Side-chain edits in a nanobody directed at a Streptomyces ActVI-3 homologue

The target is a Streptomyces pyran ring cyclase and possible exporter, homologous to ActVI-3, and this sequence may cover just one domain: MKKKSAAGIAAALSISAATAMLSVASPANATGPGTSTSSTVGYVCQSRYDGAWFPINGYSRGFTTTAPAQVGKGVAFNVSFDPAPILAVGDYNKELTDIEVAYKVSPEARVLGYKLVGGSNLGTARFHVERRGAEFVVTSPDTLPGGVEFDLPTLVVVRAPSTAGTVTTAPGGSSFENRSFGWNRLHPANNQWDPFQCYANPATPVVFSTTNVA

The starting binder is a 123-residue nanobody: QVQLVESGGGLVQAGGSLRLSCAASGRTSSFDFMGWFRQAPGKERESVAAISRSDGSTHYADSVKGRFTISRDNSKNTVYLQMNSLKPEDTAVYYCAAWRVTTGGEVGFDVYWGQGTQVTVSS

This is the structural model for those sequences.
């Protein structure tokens, strides 16, 4: 359990120079911020309430993604994903838990490391990254109150391109079983925990960033 | 308060058609969507079709796509479900619902249900 899991450093702080952990720089040491792009992701959603699933049309979320437009081969660079603040209206959301937001990075560059930075009004909730295949899921099992605006942490991923071409990022998730966005909410009217589940609408695909590798 | 009154249910042969209506009255500005759900004995109530008040966008369960059409008449706060090519599997109590989706995309206690209308499709 120890070293093998502890060296999981593909992960945080992923580390270390000599033994590789990536003497590799942390996200802060990669090529600077680059170009910021604002995107709106349209979702297909459903919400459970009163023993039934209700379809939710037209739900969307905003994201600001920062990545360089162009880098040289072998030059590490950061991609940061900053989701817009969330206000889950307290009349319908007494508490939230199991918040998740999924991101997908294209395979043309290696992932050298990733971390979460920032966030606001998260109280004691602790967010972390789970890998779901090739996707990164920012999530927490902890409880947040409804009716208070909060900002999820920014995900920063360090990429290392080895060949010329295009490196892209996009929302993760593809179905209600492999979600792009969601949470469980405690509804004040019935004191029931029920899921709110979304996946990025394939009819309106979104590319968060494009980096051309020269 | 919102009240929903369904009509148009009944008995029909397989392959036949029915048109359901649901008229909303009361505080109709308190919801963003109207739609139809159905429940067969021993099964969960499931979404059939929904339509947005604001832009008219629609949603259909996979099992009814191409056969059922939801529409609305905003001047009468009424939605319709045209059910064509009916199958015995469509037999259920059909409920009209109206609900609000707010910031965060949630469905809350503003969900209003009609009393239901029976649809029976015989072979």
């Amino acid at each position: 359990m120890k070293k093998k899991s502890a060296a999981g450093i593909a992960a945080a702080l992923s580390i270390s120079a000599a033994t590789a952990m990536l003497s590799v720089a942390s996200p802060a040491n990669a090529t600077g911020p680059g170009t910021s792009t604002s995107s709106t992701v349209g979702y297909v959603c459903q919400s459970r309430y009163d023993g039934a699933w209700f379809p939710i049309n037209g739900y969307s979320r905003g994201f600001t993604t920062t990545a360089p437009a162009q880098v040289g081969k072998g030059v590490a660079f950061n991609v940061s994903f900053d989701p817009a603040p969330i206000l889950a209206v307290g009349d319908y959301n007494k508490e939230l838990t199991d918040i998740e937001v999924a991101y997908k990075v294209s395979p043309e560059a290696r992932v050298l490391g990733y971390k979460l930075v920032g966030g606001s009004n998260l109280g004691t909730a602790r967010f972390h990254v789970e890998r779901r295949g090739a996707e990164f899921v920012v999530t927490s099992p902890d409880t947040l109150p409804g009716g208070v605006e909060f900002d999820l942490p920014t995900l920063v991923v360090v990429r290392a391109p080895s060949t010329a071409g295009t490196v892209t990022t996009a929302p993760g998730g593809s179905s209600f079983e492999n979600r792009s966005f969601g949470w469980n909410r405690l509804h004040p009217a019935n004191n029931q925990w029920d899921p709110f589940q979304c996946y990025a609408n394939p009819a309106t695909p979104v590319v968060f960033s494009t980096t051309n590798v020269a | 308060q919102v009240q929903l009154v369904e009509s148009g249910g009944g008995l029909v042969q397989a392959g036949g058609s029915l048109r359901l209506s649901c008229a909303a009255s009361g505080r109709t500005s308190s919801f963003d969507f109207m739609g139809w759900f159905r429940q067969a004995p021993g099964k969960e109530r499931e979404s059939v079709a929904a339509i947005s008040r604001s832009d008219g966008s629609t949603h259909y369960a996979d099992s009814v796509k191409g056969r059922f059409t939801i529409s609305r008449d905003n001047s009468k706060n009424t939605v319709y479900l045209q059910m064509n090519s009916l199958k015995p599997e469509d037999t259920a109590v059909y409920y009209c619902a109206a609900w609000r989706v707010t910031t965060g995309g949630e469905v809350g206690f503003d969900v209003y249900w009609g009393q239901g209308t029976q649809v029976t499709v015989s072979s």

The site combines strand residues of the target, including Y49, F54, P55, I56 and H187, with loop residues such as N57 and Y92. The nanobody meets it mainly through CDR3, with support from CDR1, CDR2 and the framework. Residues are numbered sequentially along each chain, without an antibody numbering scheme. All structures and outcomes are predictions from modelled interfaces, not measurements. Each candidate carries one binder edit and is compared with the reference, the best design up to that point.

F33G, in CDR1, is predicted to be deleterious. F33 rests against the target's N57, whereas glycine keeps no lasting contact. New CDR3 contacts with the target's V89 and Y92 apparently do not make up for the missing ring.

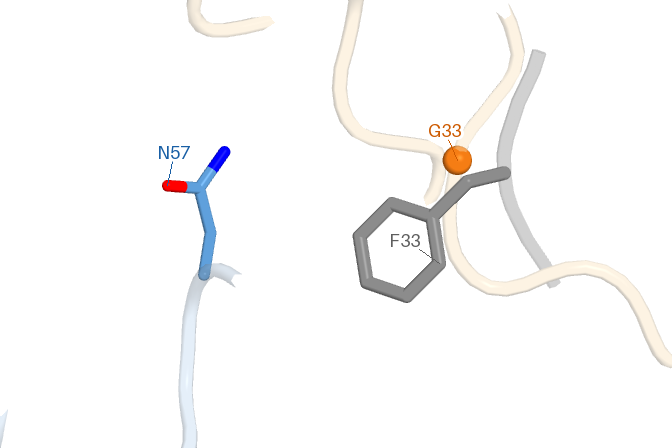
F33G beside the target's N57, with the old side chain in gray, the new one in orange and target residues in blue. The close-ups each come from a single predicted structure, whose polar contacts are dashed; only those that persist from model to model count as bonds in the text.

With W99F, in CDR3, the modelled interaction gets weaker. Tryptophan lies across the target's F54 and P55, while phenylalanine holds only F54. The smaller ring probably covers too little of this nonpolar patch, even though the framework gains contact with the target's A52.

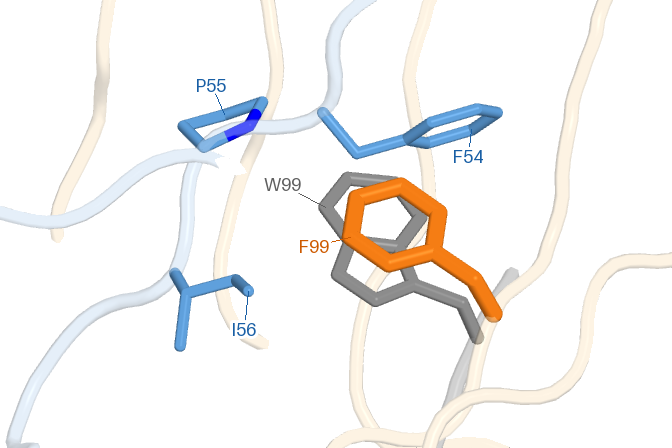
W99F with the target's F54, P55 and I56.

G108R comes out behind in the prediction. This CDR3 glycine only grazes the target's Y49, Y92 and H187. Arginine lies against the target's V89 and Y92, and framework W113 reaches the target's D50. These added contacts do not explain the decline.

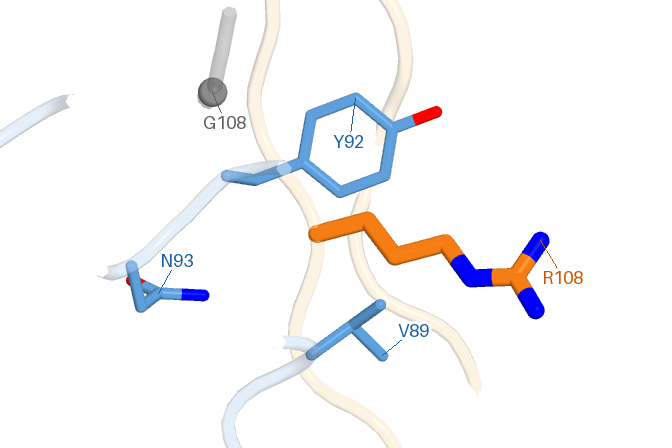
G108R near the target's V89, Y92 and N93, with the old binder overlaid on the new pose.

V111L is predicted to destabilize the complex severely. V111, in CDR3, sits against the target's Y49 and F54, and with leucine the model finds no reliable binding arrangement. Both side chains are hydrophobic, so the likely problem is that leucine is too long for the space.

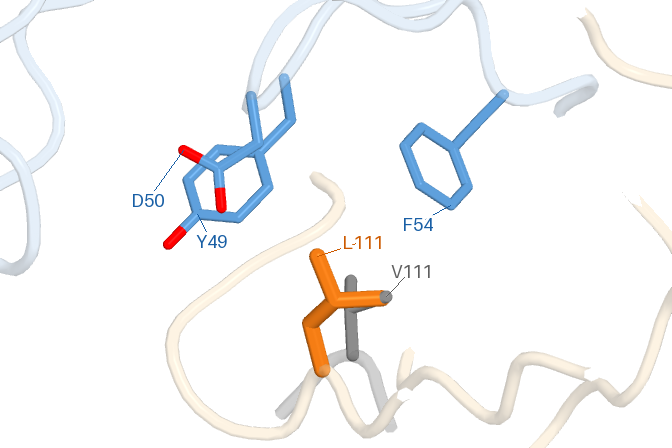
V111L with the target's Y49, D50 and F54.

Computed binding also goes down sharply with V111E, which leaves the nanobody's placement uncertain. Glutamate is longer than valine and would put a charge against the target's Y49 and F54, a poor substitute for nonpolar packing.

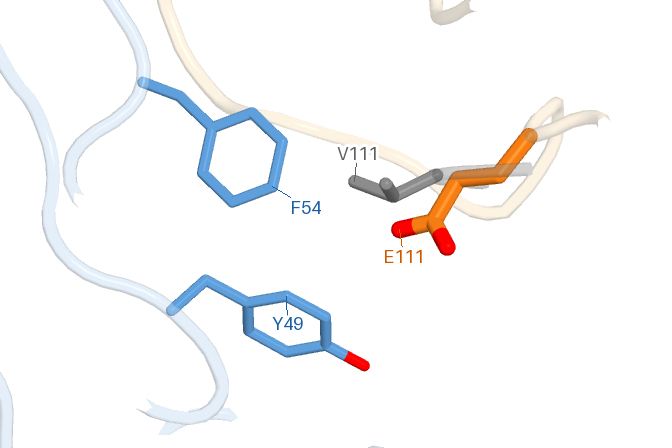
V111E with the target's Y49 and F54.

W99I falls far behind in the prediction, and no dependable complex emerges. A branched aliphatic side chain presumably cannot reproduce tryptophan's flat contact with the target's F54 and P55. Alongside W99F, this suggests that both aromatic character and ring size matter here.

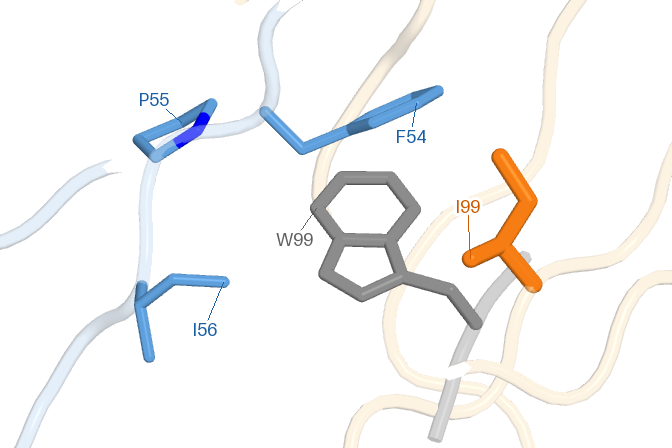
W99I with the target's F54, P55 and I56.

G108P is predicted to be neutral. Proline turns glycine's glancing contact into packing against the target's Y49 and F54, and the pose shifts. Binder E106 gains contacts with the target's S47 and Y59, and binder V107 with its Y92, but binder V101 loses the target's I56. These changes may roughly cancel.

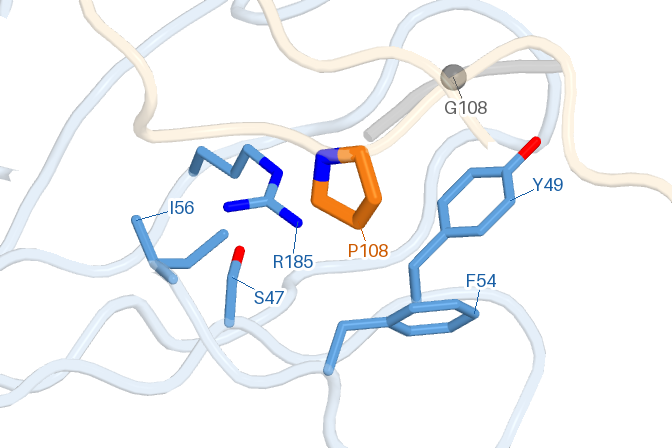
G108P among the target's S47, Y49, F54, I56 and R185, with the old binder overlaid on the new pose.

G108K leaves computed binding about level. Lysine reaches the target's V89 and Y92, as arginine does, and binder R100 also settles against Y92. The contacts do not show why lysine is tolerated better than arginine. The starting design remains the reference.

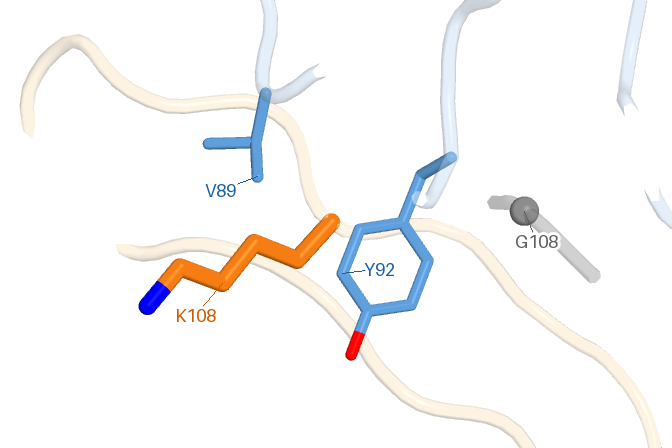
G108K near the target's V89 and Y92, with the old binder overlaid on the new pose.

D110E, in CDR3, is predicted to be beneficial. Both acids hydrogen-bond to the target's Y92 and lie against it, while binder V101 gains contact with the target's Y59. The extra methylene may let the loop settle more comfortably without giving up Y92. This candidate becomes the reference.

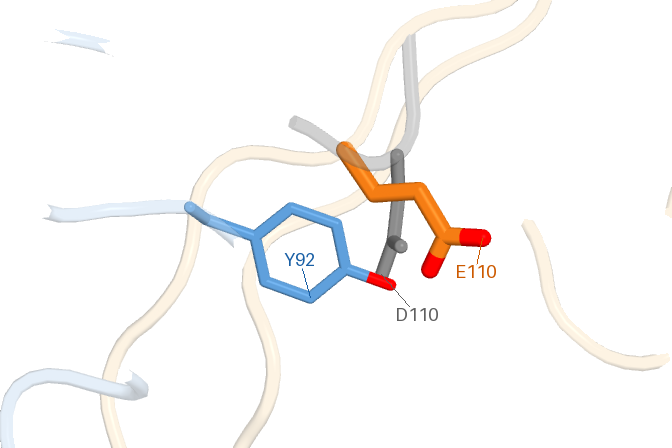
D110E beside the target's Y92, with the old binder overlaid on the new pose.

The modelled interaction is essentially unchanged by G105A, also in CDR3. Glycine and alanine form the same backbone-to-backbone hydrogen bond with the target's L87, an interaction that needs no side chain. A new hydrogen bond from the backbone of binder G104 to the target's R61 brings no clear gain, and the edit is not kept.

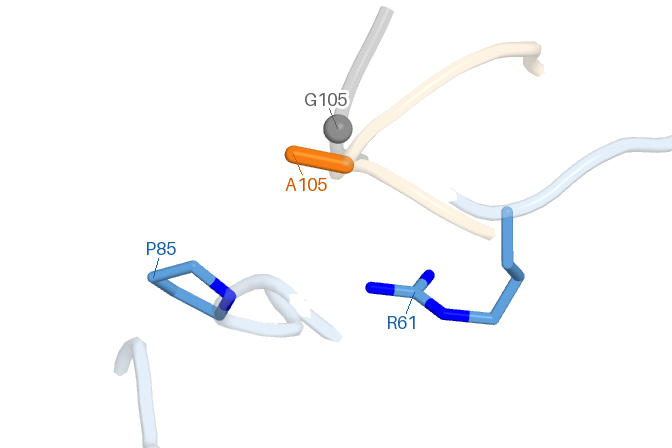
G105A with the target's R61 and P85.

Computed binding goes down with F33W. In the current reference, F33 touches the target's I56 and N57. Tryptophan retains only N57, and binder V101 loses the target's Y59. The larger ring may fit poorly enough to disturb the neighbouring CDR3.

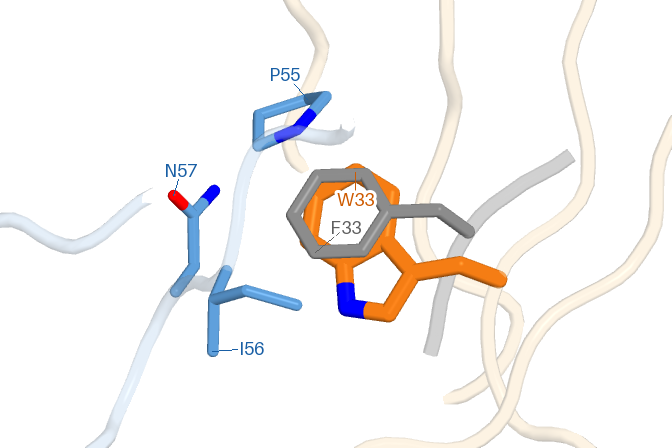
F33W with the target's P55, I56 and N57.

H59T, in CDR2, is predicted to be neutral and is not adopted. Histidine leans on the target's P55, while the shorter threonine merely brushes P55 and N57. That contact therefore seems to contribute little.

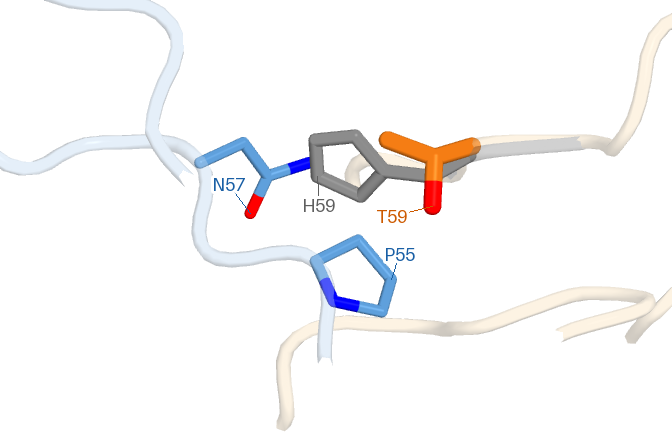
H59T near the target's P55 and N57, with the old binder overlaid on the new pose.

G105R is predicted to stabilize the complex. Arginine keeps the backbone hydrogen bond to the target's L87 and adds a salt bridge to its E149. Binder T103 also gains a hydrogen bond to the backbone of the target's S60. Either the charge pair or an adjustment of the loop could be responsible. The edit joins D110E in the reference.

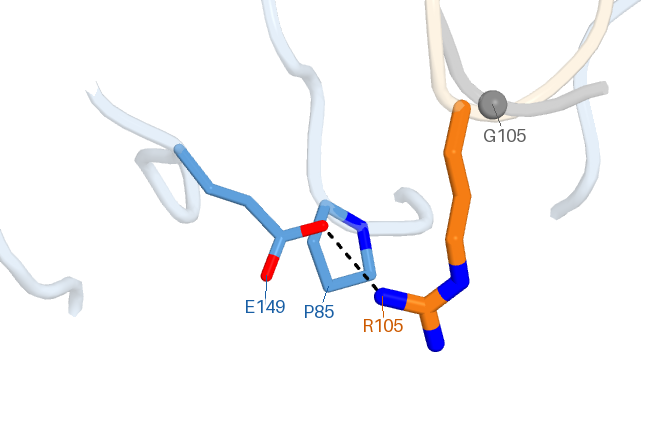
G105R with the target's P85 and E149.

With T102L, in CDR3, the modelled interaction gets stronger. Threonine makes only slight contact with the target's Y59 in the reference, whereas leucine packs against its Y92. A longer, nonpolar side chain plausibly suits that aromatic surface better, and the edit is carried forward.

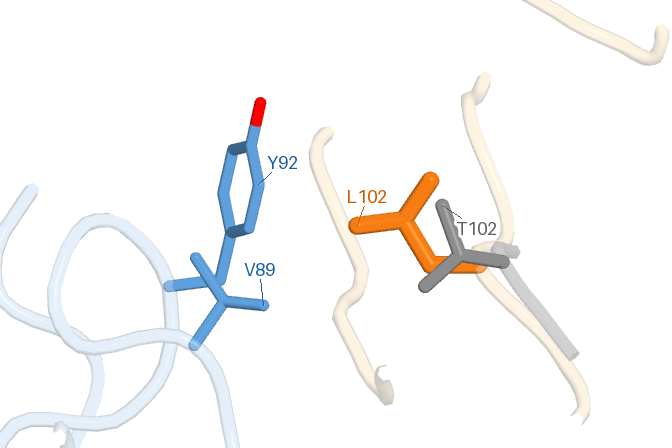
T102L with the target's V89 and Y92.

V111P comes out ahead in the prediction and enters the reference. Proline keeps valine's contacts with the target's Y49 and F54. Nearby, binder R100 gains packing on the target's Y92 and binder E110 on its H187, although E110 loses its hydrogen bond to Y92 and binder W113 loses packing on the target's D50. Unlike leucine and glutamate, proline is both compact and nonpolar, and its ring may also steady the end of CDR3.

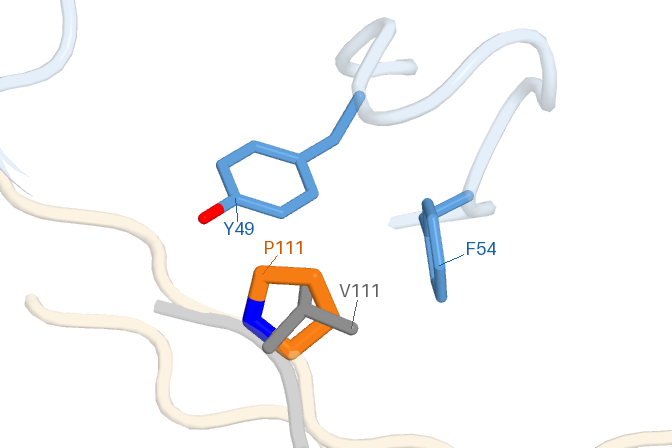
V111P with the target's Y49 and F54.

R105S makes little difference to computed binding, so arginine stays. Serine preserves the backbone hydrogen bond to the target's L87 but gives up the salt bridge to E149. That charge pair thus appears dispensable in this reference, and it is a doubtful explanation for the earlier gain from G105R.

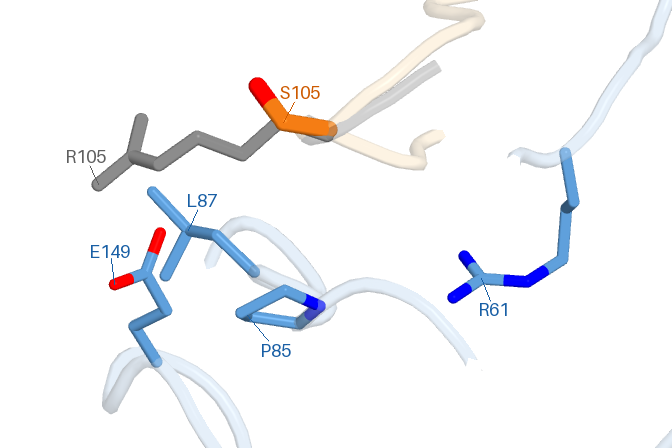
R105S with the target's R61, P85, L87 and E149.

F33Y is predicted to be neutral and is not retained. Phenylalanine's packing on the target's N57 gives way to a hydrogen bond from tyrosine to that residue's backbone. Given the results for glycine and tryptophan, a single aromatic ring seems the appropriate size here.

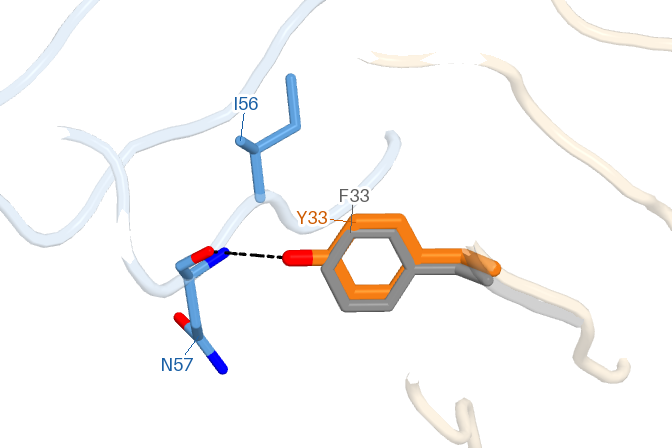
F33Y with the target's I56 and N57.

F109E, in CDR3, is predicted to be strongly deleterious. F109 nestles among the target's S47, Y49, F54 and I56, and its backbone hydrogen-bonds to the target's H187. With glutamate, the model cannot place the nanobody with confidence. Replacing the ring with a charge in these largely nonpolar surroundings probably removes a central anchor.

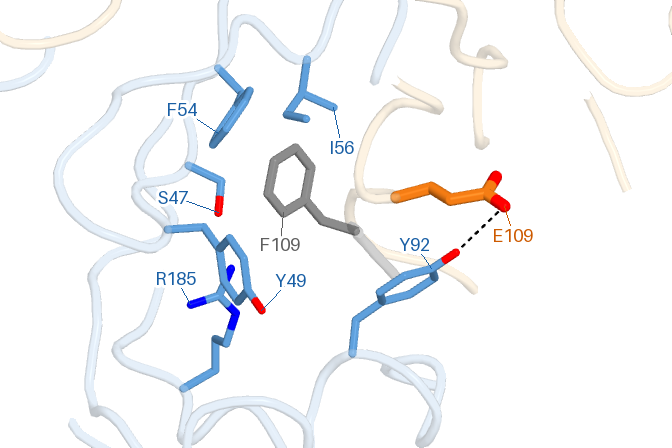
F109E with the target's S47, Y49, F54, I56, Y92 and R185.

The best design overall carries T102L, G105R, D110E and V111P. It is predicted to bind far better than the starting nanobody, and its interface is modelled with confidence.

Its sequence is: QVQLVESGGGLVQAGGSLRLSCAASGRTSSFDFMGWFRQAPGKERESVAAISRSDGSTHYADSVKGRFTISRDNSKNTVYLQMNSLKPEDTAVYYCAAWRVLTGREVGFEPYWGQGTQVTVSS

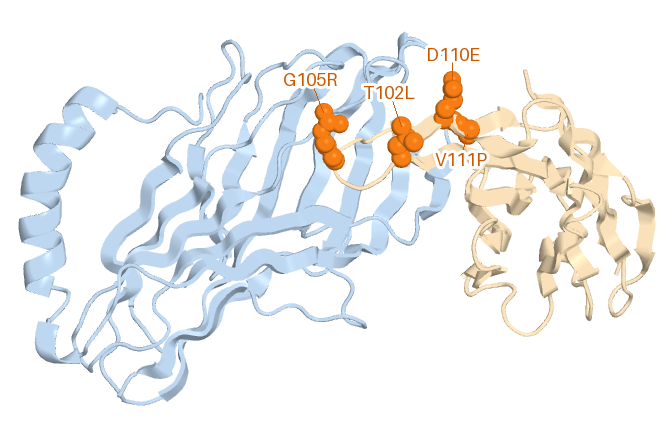
The whole final complex, with the target in pale blue, the binder in pale orange and the side chains that differ from the start as orange spheres.

The predictions favor a binder that covers the target's nonpolar patch around Y49, F54, P55 and I56 with closely fitting side chains. That means tryptophan at binder position 99, phenylalanine at 109 and a compact nonpolar residue at 111, where proline does best. Beside the target's Y92, they favor leucine at binder position 102 and glutamate over aspartate at 110. Near the target's N57, phenylalanine or tyrosine suits binder position 33. Binder position 105 holds the target's L87 through its backbone in every variant, and arginine and serine do about equally well there. Framework F37 and W113 also cover the target's F54, and framework E44 pairs with its R48, though these positions are untested.

The predictions weigh most heavily against glutamate at binder positions 109 and 111, leucine at 111 and isoleucine at 99. They also disfavor a smaller ring at 99, glycine or tryptophan at 33, and arginine at 108, where none of the substitutions tried improves on glycine despite the added contacts.